Engineer: The target is an AlpA family phage regulatory protein, or possibly one domain of it, and the binder is an antibody Fv.

Target sequence: MNRNYVINERERRAITGISRSTWHRWEKAGLVPRRIQLGPRRVAWYLADINDWLEERARDTDPLTT

Starting binder: VH: QVHLVQSGAEVKKPGASVKVSCKASGYTFTKYYIHWVRQAPGQRLEWMGWIEPKSGDTRYSQKFQDRVTITRDTSASTAYMELSSLRSEDTAVYYCALGGLFLKRPGFGIWGQGTMVTVSS VL: DIVMTQSPDSLAVSLGERATINCKSSQNLLDSDTKKSMLAWYQQKPGQPPKLLFYWASTRASGVPDRFSGSGSGTDFTLTISSLQAEDVAVYYCHQLYDQPSTFGGGTKVEIK

Structure prediction before any mutation:
Amino acid sequence: MNRNYVINERERRAITGISRSTWHRWEKAGLVPRRIQLGPRRVAWYLADINDWLEERARDTDPLTT
Amino acid sequence: QVHLVQSGAEVKKPGASVKVSCKASGYTFTKYYIHWVRQAPGQRLEWMGWIEPKSGDTRYSQKFQDRVTITRDTSASTAYMELSSLRSEDTAVYYCALGGLFLKRPGFGIWGQGTMVTVSS
Amino acid sequence: DIVMTQSPDSLAVSLGERATINCKSSQNLLDSDTKKSMLAWYQQKPGQPPKLLFYWASTRASGVPDRFSGSGSGTDFTLTISSLQAEDVAVYYCHQLYDQPSTFGGGTKVEIK
């Protein structure tokens, strides 16, 4: 998959299972991959970033919790 | 071992700027957001902003938006916080801290040792 | 901004006795997707950075002794030290991470009586 492949809000929600309002709040808090602004009313995410985030959540350890 | 090591104490006059460094080691520098938090003597902790080291993207507390700049040098695994137009009320200990990019632990688990910045005329 | 209010401002507790620290937020910190409150607790000793004790209100951070417990949900939270030890003398802070800017309580100083 091209690492520049982008997904929209509906696709991001389908993949992550997280509501729009919660994801936005997490973006502001620096907890999840941030949106990219493609235009005035067009937001997207790099699919590679979302997949990296999902893989990190699946890992048994977090170096910051040692 | 995950460590954040900050630059040394600074004494500044009102109107000057200060730039505090935060060197990270023991993990992949680009993986986690770095937050800056300050604490004036005898007062509560106050969040200033964060940087995502991979992209360089930043977000600032509205209180500091006009005066704070957070940057990083990925080749040096170092983040920087610069506060301009210093006032006496900016006298505080400034901390860098790691927050999770990936929501396993929504808290600041690793902190730098702190940098005392004193602003006096 | 979400206002975090701690009580008491200070308390003195005999060694081996229970210390109870309260934290109240001006808004509900319950995250609707995770069903957990986005609240952390820190311990800070003089001249040291804060040390994370709890996140998600009640989840213990690594290396935190069993005598510490975090409880509560929504707007009302409690940090409890079941049997105070000499090394527990510190200032304790709550911290909401629900909405930006994240904000801290005013702190509760715990001393030995």
């Amino acid at each position: 998959m091209n690492r520049n492949y982008v997904i929209n809000e509906r696709e991001r929600r389908a993949i992550t299972g997280i509501s729009r309002s919660t994801w936005h709040r997490w973006e502001k808090a620096g907890l999840v991959p941030r949106r990219i602004q493609l235009g005035p009313r067009r937001v997207a995410w790099y699919l590679a970033d979302i997949n990296d985030w999902l893989e990190e959540r699946a890992r048994d350890t977090d170096p910051l919790t040692t | 071992q995950v460590h954040l090591v900050q630059s040394g104490a600074e004494v500044k006059k009102p109107g000057a700027s200060v730039k505090v460094s935060c060197k990270a080691s023991g993990y992949t520098f680009t993986k986690y957001y770095i937050h800056w938090v300050r604490q004036a003597p005898g007062q509560r902790l106050e969040w200033m902003g964060w940087i995502e080291p991979k992209s360089g993207d930043t977000r600032y507390s509205q209180k500091f938006q006009d005066r704070v700049t957070i940057t990083r040098d990925t080749s040096a695994s170092t983040a920087y916080m610069e506060l301009s137009s210093l006032r006496s009320e900016d006298t505080a200990v400034y901390y860098c801290a790691l927050g999770g990019l990936f929501l396993k632990r929504p808290g600041f688990g690793i902190w730098g040792q702190g940098t005392m910045v004193t602003v006096s005329s | 901004d979400i206002v975090m209010t701690q009580s008491p401002d200070s308390l003195a507790v005999s060694l081996g006795e229970r210390a109870t620290i309260n934290c109240k937020s001006s808004q509900n910190l319950l995250d609707s997707d995770t069903k957990k409150s986005m609240l952390a607790w820190y311990q800070q000793k003089p001249g040291q950075p804060p040390k994370l004790l709890f996140y998600w209100a009640s989840t213990r951070a690594s290396g935190v002794p069993d005598r510490f417990s975090g409880s509560g949900s929504g707007t009302d939270f409690t940090l409890t030290i079941s049997s105070l030890q000499a090394e527990d003398v510190a200032v304790y802070y709550c911290h909401q991470l629900y909405d930006q800017p994240s904000t801290f309580g005013g702190g509760t100083k715990v001393e030995i009586k």

Where is the site?

Analyst: It spans the target's helical residues Thr22, Arg25, Trp26, Trp53 and Glu56, the loop from Gly30 to Arg34, and the tail around Leu64. Numbering is sequential along each chain; H: and L: mark the binder's heavy and light chains, and target residues have no prefix. All structures and binding effects here are computed and would need experimental confirmation.

Engineer: With the starting binder as the reference, does L:p.Asp31Leu plus L:p.Asp33Asn gain or lose affinity?

Analyst: It is predicted to lose affinity. In CDR-L1, L:Asp31 forms a salt bridge with Arg25 and a hydrogen bond with Trp26, while L:Asp33 hydrogen-bonds to Ser19 and Thr22. The mutant has no reliable pose, perhaps because this polar patch needs those carboxylates.

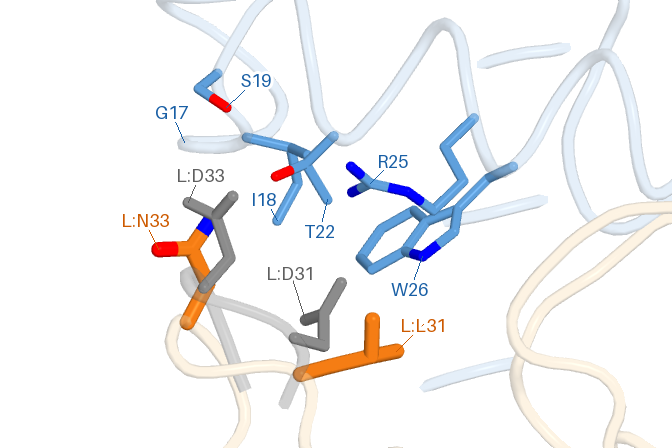
L:p.Asp31Leu and L:p.Asp33Asn near Thr22, Arg25 and Trp26, with old side chains gray, new ones orange and target residues blue. Dashes in these pictures mark polar contacts in a single prediction; a bond that most other predictions lack is treated as absent in the text.

Engineer: Is binding better after H:p.Ile110Val and L:p.Ser32Asn?

Analyst: Not better; it is predicted to be about the same, so the reference stays. The shorter valine in CDR-H3 largely gives up packing on Leu64, and L:Asn32 loses serine's faint contact with Thr22. Both contacts appear dispensable.

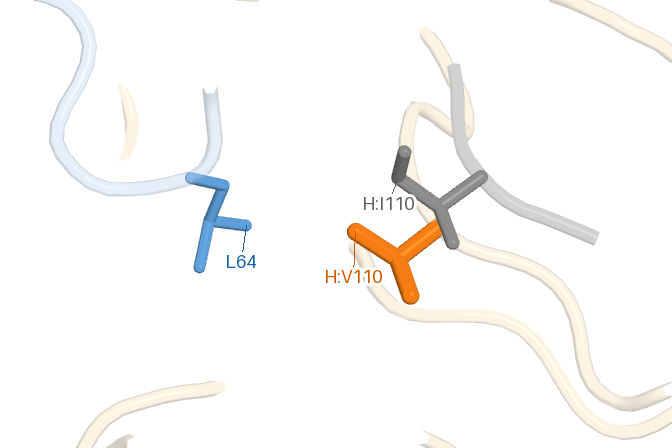
H:p.Ile110Val beside Leu64.

Engineer: Would it bind better or worse after H:p.Leu101Lys, H:p.Leu103Tyr and H:p.Arg105Asn?

Analyst: Better, by prediction, and this becomes the reference. Where leucine had no stable contact, H:Lys101 packs on Pro33 and makes a backbone-to-backbone hydrogen bond with Leu31. H:103 moves from Trp26 and Leu31 to Asp62 and Leu64, while H:105 leaves Leu64. CDR-H3 seems to reseat, and no single mutation can take the credit.

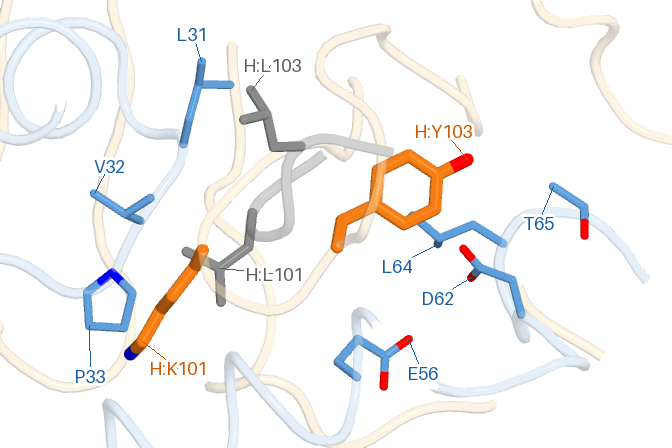
H:p.Leu101Lys and H:p.Leu103Tyr with Leu31, Pro33, Asp62 and Leu64.

Engineer: Would H:p.Asp57Trp with H:p.Lys101Ile be a stronger or weaker candidate?

Analyst: Much weaker, the predictions suggest. In CDR-H2, tryptophan still packs on Arg34 but cannot keep aspartate's salt bridge. H:Ile101 abandons Leu31 and Pro33 for Asp62, and H:Tyr33 and H:Trp50 lose Arg34. A looser grip on that target loop may be the cost.

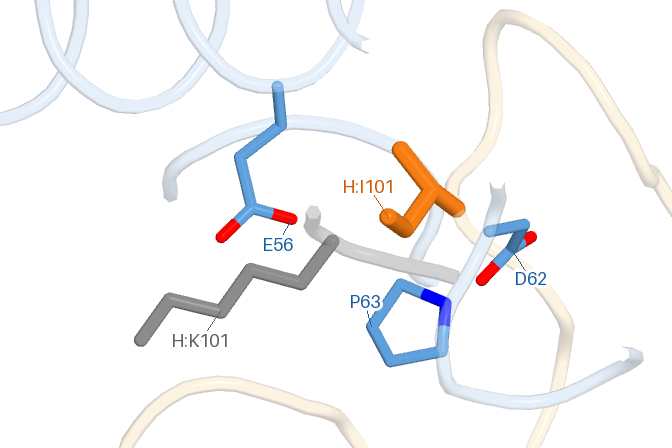
H:p.Lys101Ile near Glu56, Asp62 and Pro63, with the old binder laid onto the new pose.

Engineer: How do H:p.Phe102Thr and L:p.Asp31Gln affect recognition?

Analyst: Predicted recognition suffers badly, with no dependable pose. Threonine is probably too small to replace the ring lying against Pro33, Asp49, Asp52 and Trp53, and neutral glutamine cannot form the salt bridge with Arg25.

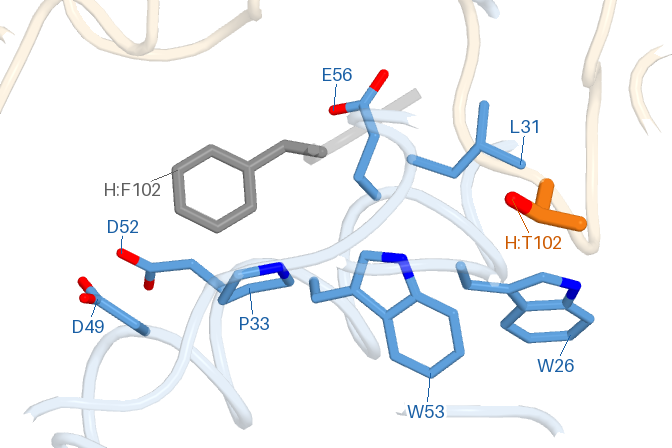
H:p.Phe102Thr near Pro33 and Trp53, with the variant laid onto the earlier pose.

Engineer: Does H:p.Asp57Trp with H:p.Gly109Ile gain or lose affinity?

Analyst: It loses computed affinity. H:Ile109 packs on Leu64, which glycine only grazed. However, the Arg34 salt bridge goes, along with the packing of H:Tyr33 and H:Trp50 on Arg34 and the hydrogen bond from H:Lys101 to Leu31. Those losses seem to outweigh the gain.

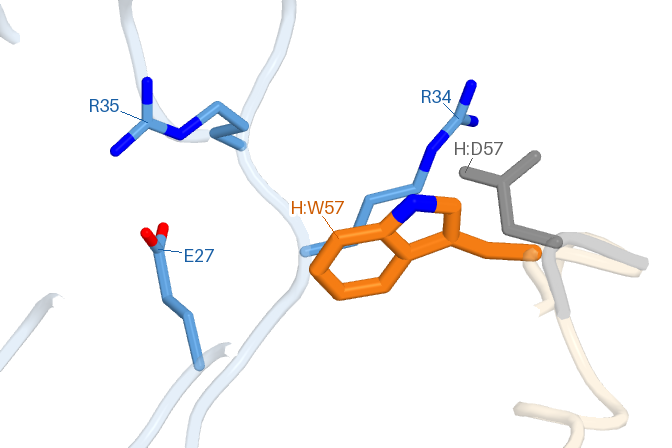
H:p.Asp57Trp with Glu27, Arg34 and Arg35.

Engineer: Is binding better after H:p.Asp57Trp and L:p.Asp31Gln?

Analyst: No, it is predicted to be far worse. The salt bridges to Arg34 and Arg25 are removed together, which may be why no convincing pose emerges.

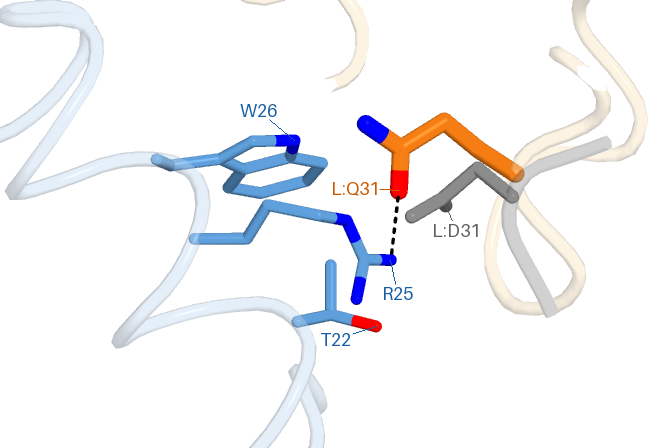
L:p.Asp31Gln beside Thr22, Arg25 and Trp26.

Engineer: Would it bind better or worse after H:p.Gly100Ser and H:p.Phe102Thr?

Analyst: Worse, as modelled. Serine, like glycine, only brushes the target. H:Thr102 keeps Trp53 but shifts from Pro33, Asp49 and Asp52 to Glu56 and Arg57, and H:Lys101 loses its bond to Leu31. With L:Asp31 intact here, suspicion falls on the missing ring, though serine may contribute.

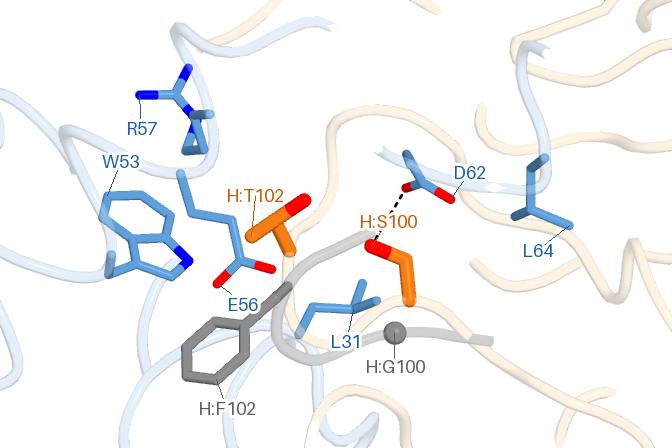
H:p.Gly100Ser and H:p.Phe102Thr near Leu31, Trp53 and Glu56, with the old binder laid onto the new pose.

Engineer: Is H:p.Asp57Gln with L:p.Ser62Asn a stronger or weaker candidate?

Analyst: Far weaker in prediction, with no trustworthy pose. L:Ser62 in CDR-L2 scarcely reaches Thr65, so the likelier cause is glutamine, which offers Arg34 neither a negative charge nor a broad ring.

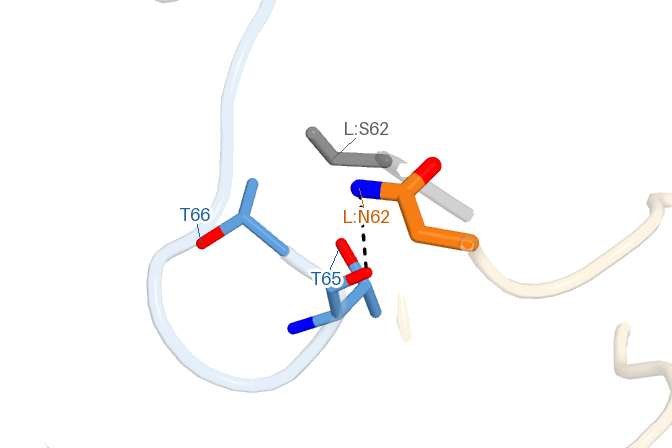
L:p.Ser62Asn near Thr65 and Thr66.

Engineer: What do H:p.Tyr33Leu and H:p.Asp57Trp do to recognition?

Analyst: Predicted recognition improves, making this the reference. In CDR-H1, leucine keeps tyrosine's packing on Gly30 but drops its Arg34 contact and hydrogen bond to the Val32 backbone. H:Trp57 packs on Arg34 without the salt bridge. Elsewhere, H:Tyr32 gains a hydrogen bond to Asp62, and L:Asp31 one to Trp26. Every earlier design with H:Trp57 retains H:Tyr33, so the smaller neighbour may help accommodate tryptophan.

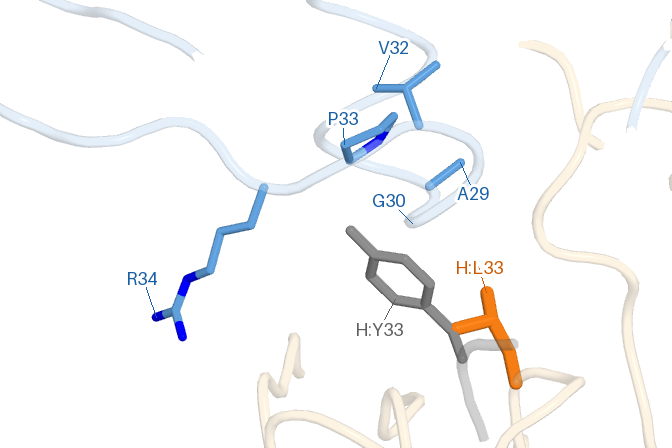
H:p.Tyr33Leu beside Gly30, Val32 and Arg34.

Engineer: Is affinity gained or lost with H:p.Leu98Tyr, L:p.Asp33Leu and L:p.Tyr98Asp?

Analyst: Predicted affinity drops sharply, and the pose is unresolved. Leucine cannot make L:Asp33's side-chain hydrogen bonds with Ser19 and Thr22. The CDR-L3 ring packed on Arg25 disappears, and a bulkier residue replaces H:Leu98 against Leu64. Any of these could be responsible.

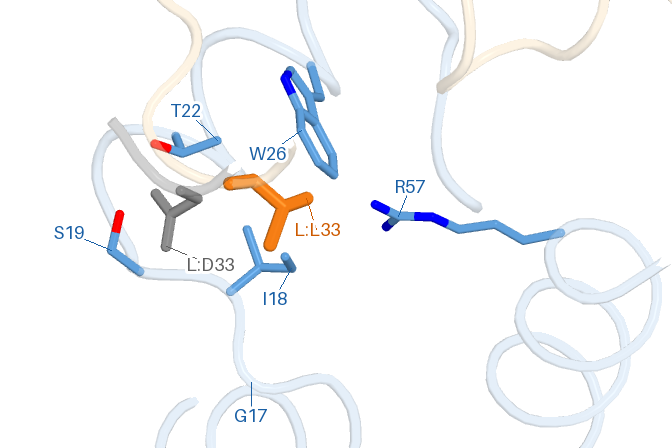
L:p.Asp33Leu near Ser19 and Thr22, with the variant laid onto the earlier pose.

Engineer: Is binding better after H:p.Tyr32Phe and L:p.Ser62Trp?

Analyst: Not better; predicted binding is essentially unchanged, and the reference stands. Phenylalanine loses the hydrogen bond to Asp62 but stays on Pro63 and Leu64, while L:Trp62 picks up Thr66. The changes may be minor, or may cancel.

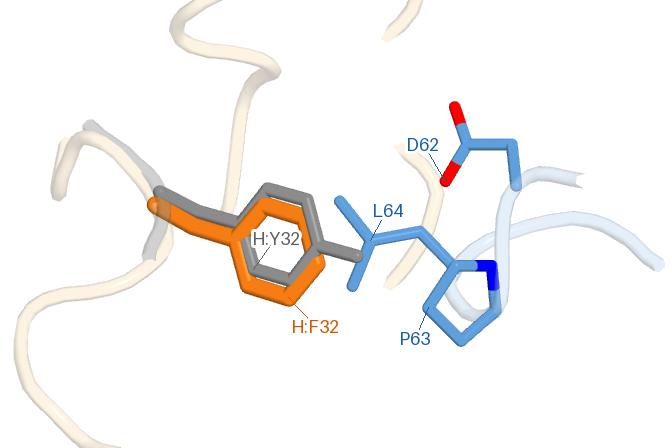
H:p.Tyr32Phe beside Asp62, Pro63 and Leu64.

Engineer: Would it bind better or worse after H:p.Trp57Thr and H:p.Asn105Gly?

Analyst: Much worse, by prediction, with no credible pose. Threonine has little surface to offer Arg34, and glycine removes the side chain resting on Thr65 and may loosen CDR-H3.

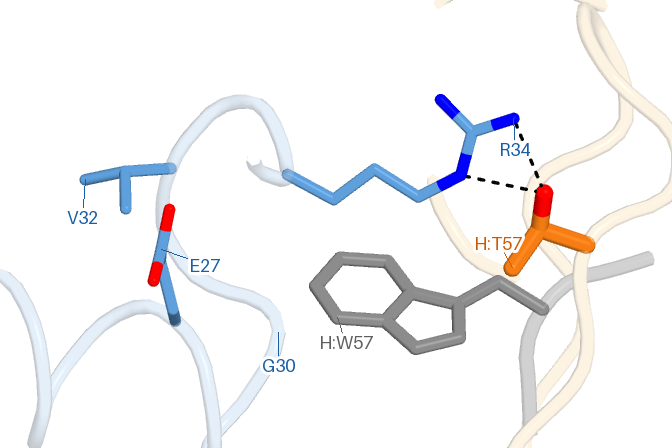
H:p.Trp57Thr near Gly30, Val32 and Arg34.

Engineer: Would H:p.Leu33Asp with H:p.Leu98Met be stronger or weaker?

Analyst: Far weaker, the model suggests. Methionine still packs on Leu64, but aspartate hardly meets Gly30. A charge probably suits that nonpolar contact poorly. H:Arg59 also nears the like-charged Lys28, and a new salt bridge from H:Glu52 to Arg34 does not rescue the design.

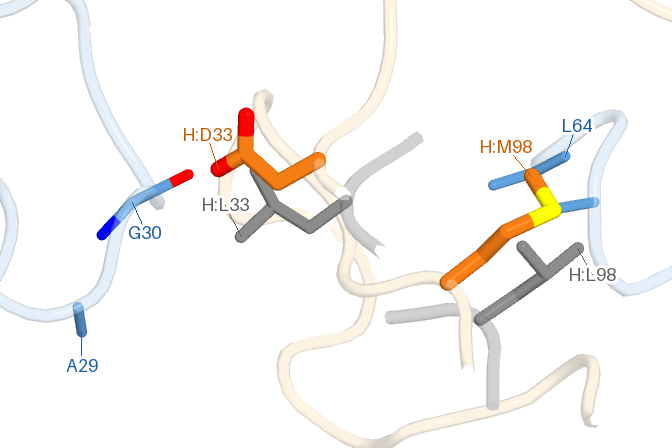
H:p.Leu33Asp and H:p.Leu98Met with Ala29, Gly30 and Leu64.

Engineer: How does recognition respond to H:p.Gly100Tyr and H:p.Tyr103Arg?

Analyst: It suffers in the prediction. H:Tyr100 adds packing on Pro63 and Leu64. H:Arg103 keeps tyrosine's contacts with Trp26 and Leu31 but brings positive charge close to Arg57. That repulsion may matter, as may the lost links from H:Lys31 to Glu56 and H:Tyr32 to Asp62.

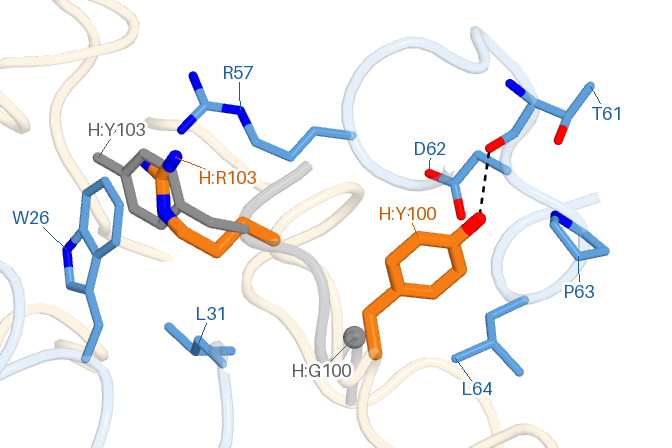
H:p.Gly100Tyr and H:p.Tyr103Arg with Trp26, Arg57 and Leu64.

Engineer: Does H:p.Phe102Tyr with H:p.Gly109Ile gain or lose affinity?

Analyst: It gains predicted affinity and becomes the reference. Tyrosine preserves the ring's packing on Trp53 and Glu56. Isoleucine reaches Leu64, where glycine had no lasting contact, and framework H:Val2 joins it. The added hydrophobic packing plausibly helps, although H:Ile109 also appears in an earlier, weaker design, so context seems to matter.

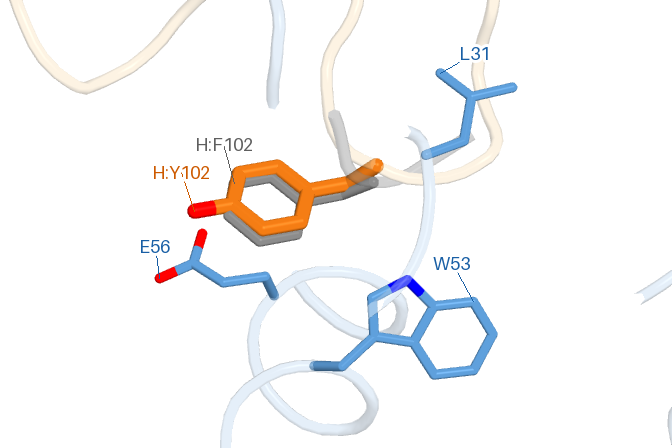
H:p.Phe102Tyr with Leu31, Trp53 and Glu56.

Engineer: Is binding better after H:p.Tyr102Thr and L:p.Asp31Gln?

Analyst: No, it is predicted to be worse. Threonine leaves Trp53 and Glu56, only skimming Leu31 and Asp62. Glutamine keeps the hydrogen bond and packing with Trp26 but loses the Arg25 salt bridge. Either loss could explain it.

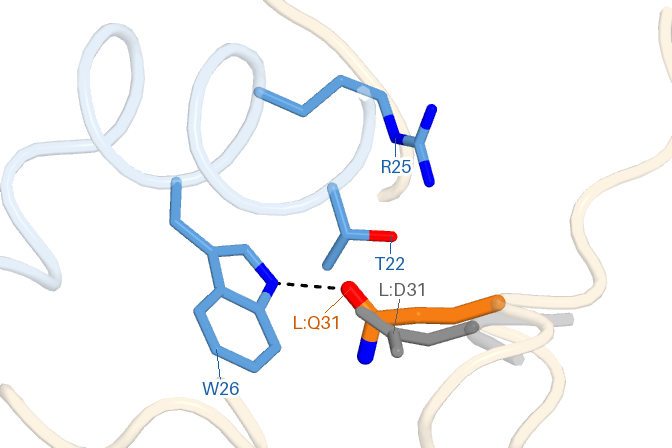
L:p.Asp31Gln with Thr22, Arg25 and Trp26.

Engineer: Which design is best overall?

Analyst: The one carrying H:p.Tyr33Leu, H:p.Asp57Trp, H:p.Leu101Lys, H:p.Phe102Tyr, H:p.Leu103Tyr, H:p.Arg105Asn and H:p.Gly109Ile. It is predicted to bind far better than the starting binder, with moderate confidence in the interface.

Its sequence: VH: QVHLVQSGAEVKKPGASVKVSCKASGYTFTKYLIHWVRQAPGQRLEWMGWIEPKSGWTRYSQKFQDRVTITRDTSASTAYMELSSLRSEDTAVYYCALGGKYYKNPGFIIWGQGTMVTVSS VL: DIVMTQSPDSLAVSLGERATINCKSSQNLLDSDTKKSMLAWYQQKPGQPPKLLFYWASTRASGVPDRFSGSGSGTDFTLTISSLQAEDVAVYYCHQLYDQPSTFGGGTKVEIK

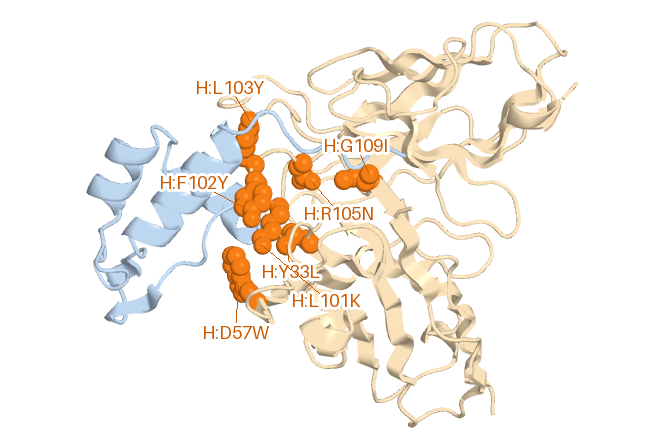
The whole final complex, with the target pale blue, the binder pale orange and side chains that differ from the start as orange spheres.

Engineer: So what does this target want from a binder?

Analyst: The predictions favor a polar light-chain contact alongside heavy-chain packing. Keep aspartate at L:31 for Arg25 and Trp26, and at L:33 for Thr22, with L:Tyr98 against Arg25. On the heavy chain, they favor an aromatic ring at H:102 against Trp53 and Glu56, tyrosine at H:103 by Trp26 and Arg57, and hydrophobic cover for Leu64, such as H:Ile109. Around Gly30 and Arg34, they favor H:Leu33 and H:Trp57 as a pair, beside H:Trp50.

They argue against neutralizing those light-chain aspartates, shrinking H:102 to threonine, or placing aspartate at H:33, arginine at H:103, or glutamine or threonine at H:57. Because the mutations come in combinations, each single-position preference remains an inference.